MOB kinase activator 2, here from a jawed vertebrate, belongs to a family of proteins that partner NDR kinases. The site considered is largely helical, with a few loop residues at its margins, and the binder is a nanobody.

Target sequence: MSIRRSGSYTVQKKSKGKPNGKKPASEEKKLYLEPEYTRVRVTDVEFKQLVTLPQEIDLNEWLASNVTTFFNHINLQYSTISEFCTGETCQTMAACNTQYYWYDERGKKLKCTAPQYIDFVMSSVQKLVTDEDVFPTKYGREFPSSFESLIKKICRYLFHVLAHIYSAHFKEITALELHGHLNTLFIHFLLFVREFSLLDPKETSILDDLSEVLFSEENREAVGATGEAQNHVKER

Starting nanobody: QVQLVESGGGLVQAGGSLRLSCAASGFSIGFREFAWYRQAPGKEREWVAAIQWGGSRSKYADSVKGRFTISRDNAKNTVYLQMNSLKPEDTAVYYCYVYALGEYWGQGTQVTVSA

Residues are numbered sequentially along each chain, not by an antibody scheme. Every structure described, like every gain or loss in binding, is a computational estimate rather than a measurement.

The first variant swaps the binder's arginine 32 to tyrosine in CDR1 and leucine 101 to lysine in CDR3. Arg32 forms a salt bridge with target Glu212 but lies near the target's like-charged Arg194, while Leu101 rests against target Asp208 and Glu212. Once both swaps are in the sequence, affinity is predicted to be far higher. The nanobody shifts, Tyr32 hydrogen-bonds to Glu212, and Lys101 forms a salt bridge with it while touching target Asp208 and Asp209. Relieving repulsion and matching an acidic patch could both contribute, and both swaps are kept.

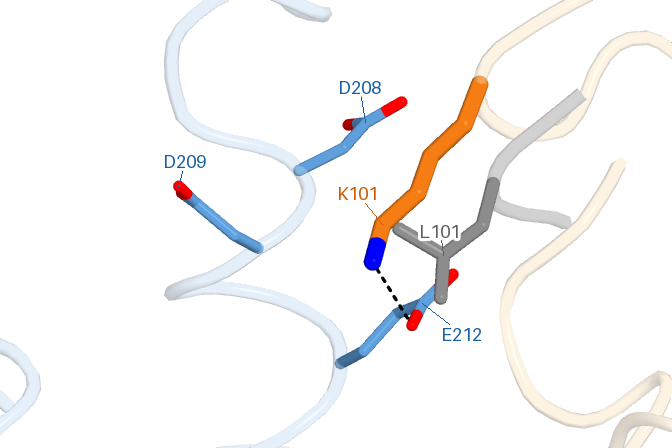
Leucine 101 to lysine, with the old side chain gray, the new one orange, and target Asp208, Asp209 and Glu212 blue. Here and below, any dashes link polar atoms that lie close in one sampled model; a bond that most other predictions lack is treated as absent in the text.

Next come tyrosine 32 to serine, glutamate 33 to phenylalanine and, in CDR2, glycine 55 to serine. Tyr32 bonds to target Glu212, Glu33 grazes target Pro201, and Gly55 has no regular partner. In this variant, the modelled bond with the target is much weaker than in the best design so far. No reliable arrangement emerges. Serine may be too short to replace the tyrosine, though the other swaps could also be responsible.

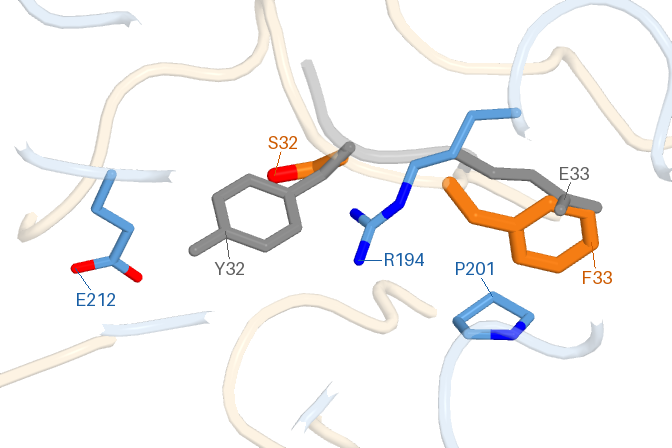
Glutamate 33 to phenylalanine and tyrosine 32 to serine, overlaid on the earlier pose near target Arg194, Pro201 and Glu212.

Glycine 30 to tryptophan is paired with tryptophan 53 to aspartate. Gly30 only brushes target Phe215, whereas Trp53 in CDR2 lies across target Lys48, Val51, Leu191, Arg194, Glu195 and Phe215 and hydrogen-bonds to the Leu191 backbone. The predicted affinity conferred by the pair falls far below that of the best design so far. The geometry is uncertain, but a small acid seems poorly suited to covering hydrophobic side chains beside a glutamate.

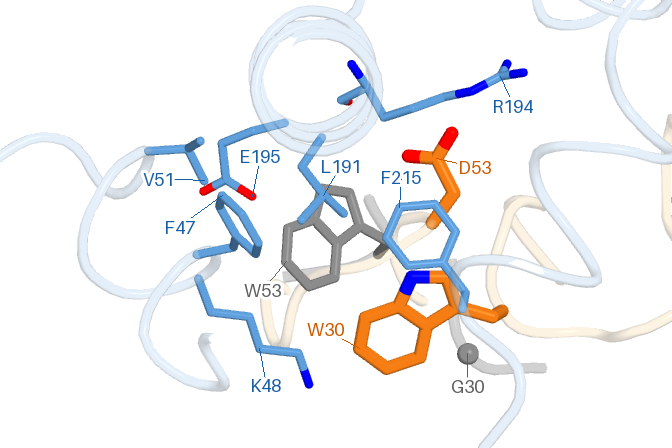
Tryptophan 53 to aspartate and glycine 30 to tryptophan, with target Val51, Leu191 and Phe215.

Another variant takes tyrosine 32 to phenylalanine and glycine 55 to leucine. Only the tyrosine has a steady partner, target Glu212. The change is computed to hurt binding severely, and the nanobody cannot be placed with confidence. Either the missing hydroxyl or a loop strained by losing glycine could explain this.

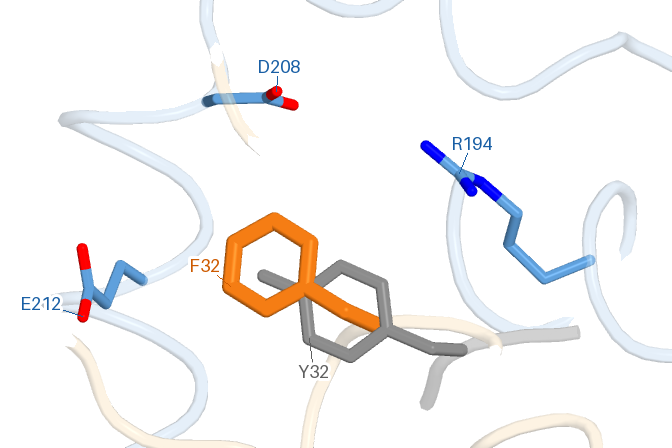
Tyrosine 32 to phenylalanine near target Arg194, Asp208 and Glu212.

Within CDR2, glycine 54 to alanine comes with serine 58 to threonine. The Gly54 backbone hydrogen-bonds to target Lys48, and Ser58 makes no lasting contact. With these swaps in place, affinity is expected to be higher. Ala54 keeps that bond, leans against Lys48 and adds a backbone bond to target Glu195, while Thr58 stays unengaged. The methyl group may steady the loop, although its effect is not isolated. Both swaps are carried forward.

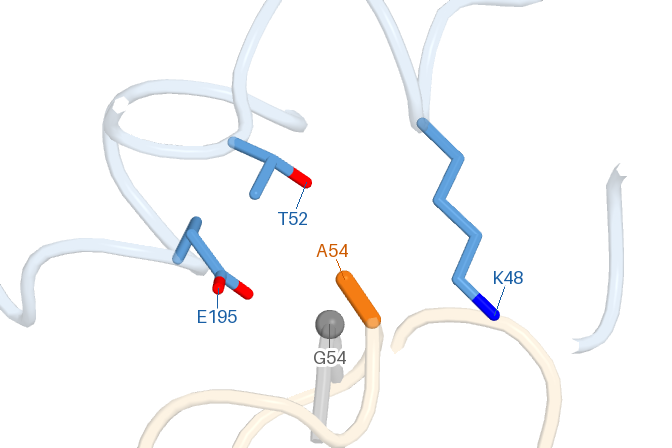
Glycine 54 to alanine beside target Lys48, Thr52 and Glu195.

The same loop then receives glutamine 52 to histidine and arginine 57 to lysine. Gln52 touches target Glu195 and hydrogen-bonds to target Ser197; Arg57 bonds to the Glu195 backbone and lies against target Phe196. In this variant, the predicted association is far weaker than in the best design so far. No dependable pose is found, perhaps because these polar contacts require a particular reach and shape.

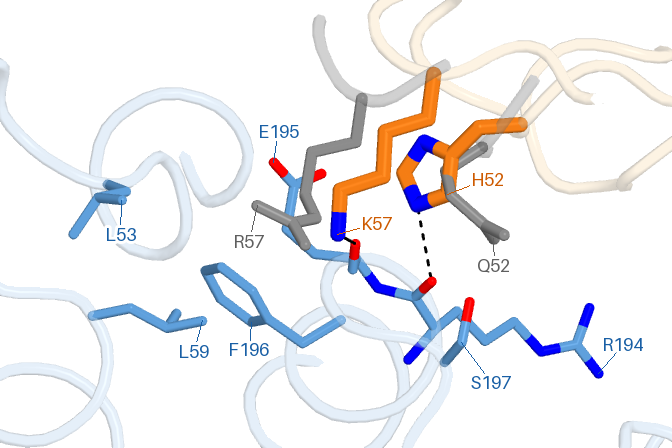
Glutamine 52 to histidine and arginine 57 to lysine, with target Glu195, Phe196 and Ser197.

Phenylalanine 31 to aspartate is tried with serine 56 to threonine. Phe31 sits among target residues including Leu190, Leu191, Asp208, Glu212 and Phe215, and Ser56 hydrogen-bonds to target Glu195. The computed affinity trails that of the best design so far by a wide margin. The new contacts cannot be trusted, but a carboxylate would probably be unwelcome among hydrophobic and acidic neighbours.

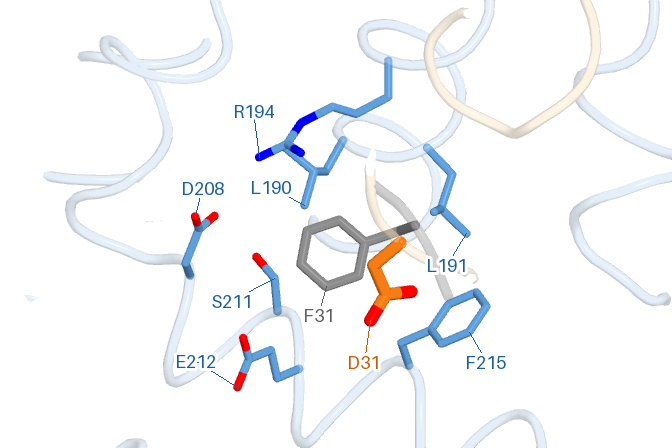
Phenylalanine 31 to aspartate, overlaid on the earlier pose among target Leu190, Leu191, Glu212 and Phe215.

Tyrosine 32 to lysine and tryptophan 53 to leucine alter a partner of target Glu212 and the broad ring that now also reaches target Phe47. The change is predicted to hurt binding greatly, leaving no well-defined complex. Lysine could restore the repulsion with target Arg194, and leucine offers less surface and no side-chain hydrogen bond.

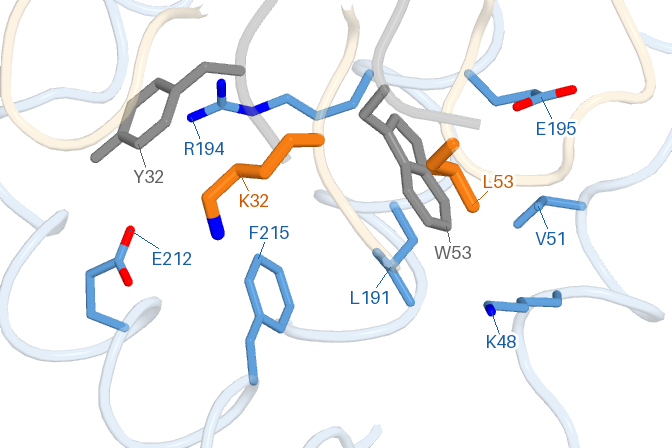
Tryptophan 53 to leucine and tyrosine 32 to lysine, with target Leu191, Arg194 and Glu212.

Phenylalanine 34 to methionine in CDR1 accompanies glutamate 103 to aspartate in CDR3. Phe34 has no consistent target contact, while Glu103 forms a salt bridge with target Lys202. Once both are swapped, the modelled affinity is higher. Asp103 merely skims Lys202, and the binder's Gln52 gains a hydrogen bond to the backbone of target Arg194. The swapped residues' own contacts do not explain the gain, which may be indirect. Both are retained.

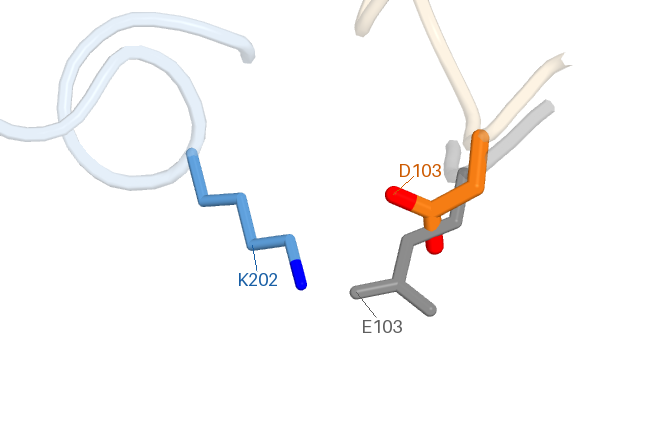
Glutamate 103 to aspartate beside target Lys202.

The next variant combines tryptophan 53 to tyrosine with glycine 55 to aspartate. Trp53 still spans its broad patch, and Gly55 lightly touches target Glu195. Here the computed hold on the target is much weaker than in the best design so far. Tyr53 meets only target Lys48, Val51 and Leu191, without the backbone hydrogen bond, and the binder's Phe31 loses contacts as the pose shifts. Tyrosine may be too small a substitute, though Asp55, just reaching Lys48, could also disturb the loop.

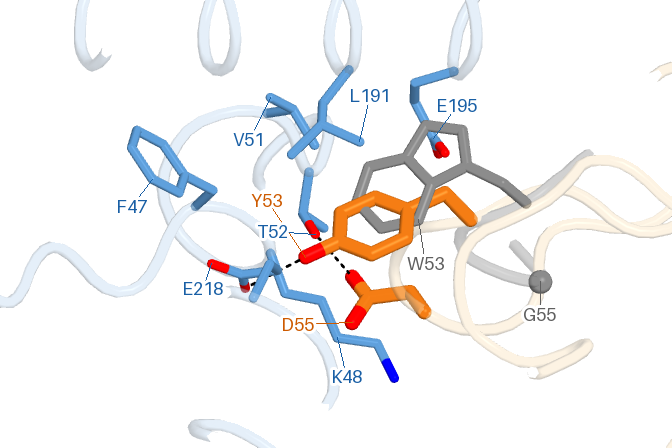
Tryptophan 53 to tyrosine and glycine 55 to aspartate, with target Lys48, Val51, Leu191 and Glu195.

Tyrosine 32 to tryptophan, tryptophan 53 to serine and tyrosine 97 to arginine are made together. Tyr32 and Trp53 hold their usual partners, and Tyr97 in CDR3 touches target Ile3. The affinity expected from these swaps lags far behind that of the best design so far. No clear binding mode remains. Losing the large ring at 53 is a plausible cause, but not a proven one.

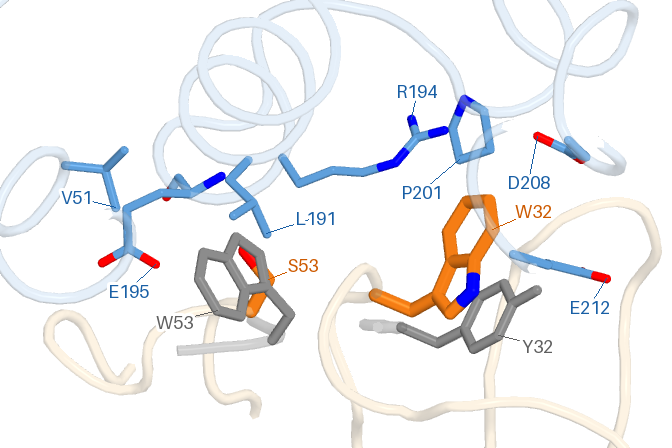
Tryptophan 53 to serine and tyrosine 32 to tryptophan, with target Val51, Leu191 and Glu212.

Phenylalanine 31 to tryptophan and serine 56 to tyrosine enlarge two side chains. Phe31 contacts target Leu190, Leu191, Arg194, Ser211, Glu212 and Phe215, and Ser56 bonds to target Glu195. The change sharply reduces predicted binding. Trp31 keeps a backbone bond to Arg194 but rests only against Leu191 and Phe215, while Tyr56 trades its hydrogen bond for contact with target Thr52. The nanobody moves and its Tyr32, Gln52 and Trp53 lose contacts, suggesting that the added bulk does not fit.

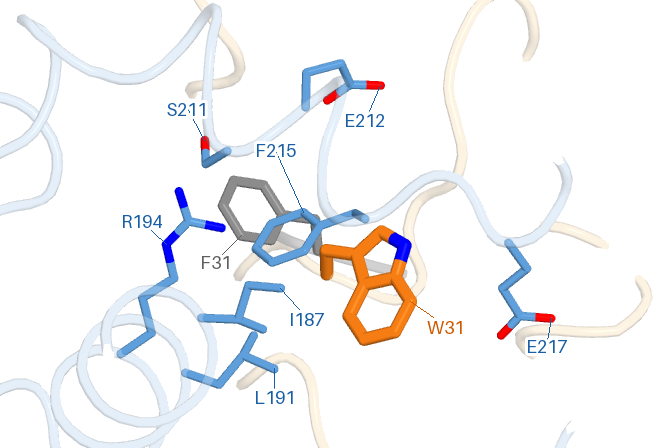
Phenylalanine 31 to tryptophan among target Leu191, Arg194, Ser211 and Phe215.

Serine 56 to asparagine is coupled with aspartate 103 to glycine, replacing a hydrogen-bond partner of target Glu195 and a marginal neighbour of target Lys202. With both in the sequence, affinity is predicted to be far lower. Asn56 bonds to target Thr52 instead, the pose shifts, and CDR3 loses packing against target Pro201, Lys202 and Asp208. The redirected bond or a more flexible CDR3 might be responsible.

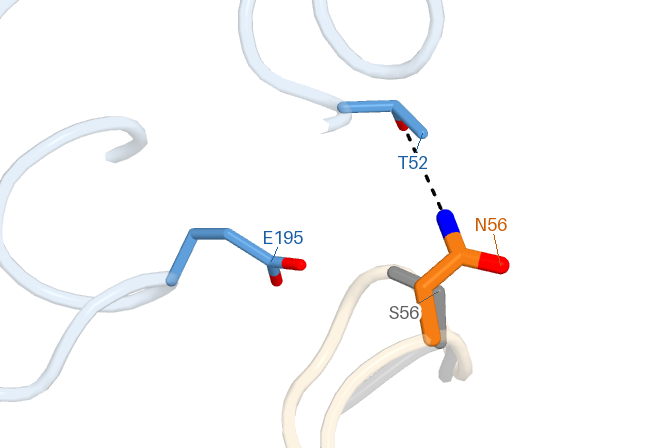
Serine 56 to asparagine near target Thr52 and Glu195.

Serine 28 to glycine and phenylalanine 31 to leucine in CDR1 join tyrosine 99 to tryptophan in CDR3. Ser28 has no steady partner, Phe31 lies between the target's leucines and Phe215, and Tyr99 rests on target Pro201 and Lys202. In this variant, the modelled bond is stronger than in the best design so far. Leu31 gives up the leucines but retains target Ser211, Glu212 and Phe215, while Trp99 extends to target Ser205. CDR2 also adjusts its contacts around target Glu195. Better overall seating may offset the smaller residue at 31, and all three swaps are kept.

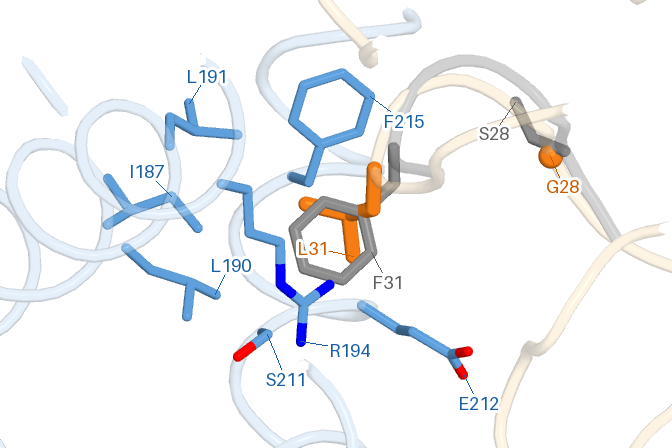
Phenylalanine 31 to leucine and serine 28 to glycine, with target Arg194, Ser211, Glu212 and Phe215.

Glutamine 52 to leucine is combined with glycine 55 to histidine. Gln52 hydrogen-bonds to the target's Ser197 and Arg194 backbone, and Gly55 scarcely reaches target Glu195. The predicted affinity falls far short of that of the best design so far, with no convincing placement. Leucine cannot make those side-chain bonds, which may account for the loss, although histidine could also crowd the loop.

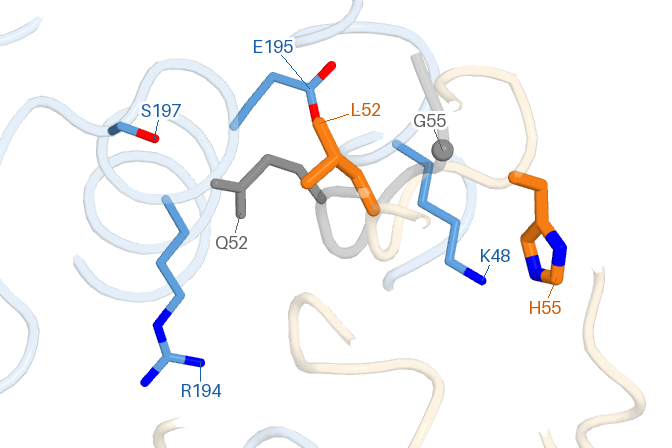
Glutamine 52 to leucine and glycine 55 to histidine, with target Arg194, Glu195 and Ser197.

The best design overall, predicted to bind far better than the start and modelled with a confident interface, carries Gly28, Leu31, Tyr32, Met34, Ala54, Thr58, Trp99, Lys101 and Asp103.

Final nanobody: QVQLVESGGGLVQAGGSLRLSCAASGFGIGLYEMAWYRQAPGKEREWVAAIQWAGSRTKYADSVKGRFTISRDNAKNTVYLQMNSLKPEDTAVYYCYVWAKGDYWGQGTQVTVSA

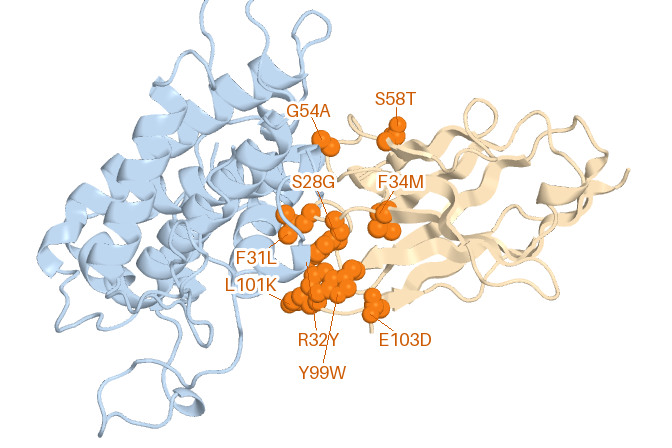
The final complex, with the target pale blue, the binder pale orange and side chains that differ from the start as orange spheres.

The predictions favor a binder centred on Trp53, which covers the target surface around Val51 and Leu191 and bonds to its backbone. Around it they favor Gln52, Ala54, Ser56 and Arg57, which hydrogen-bond to the target stretch from Arg194 to Ser197. The target's acidic Asp208, Asp209 and Glu212 suit a positive residue at binder position 101 and a neutral hydrogen-bond donor, tyrosine, at 32. Position 31 accommodates leucine or phenylalanine, and an aromatic ring at 99 covers target Pro201 and Lys202.

The predictions disfavor variants that replace Trp53, Gln52, Tyr32 or Gly55, enlarge Ser56, or put an acid or tryptophan at 31. Because every swap was made alongside others, these preferences are firmer for the combinations than for any single residue.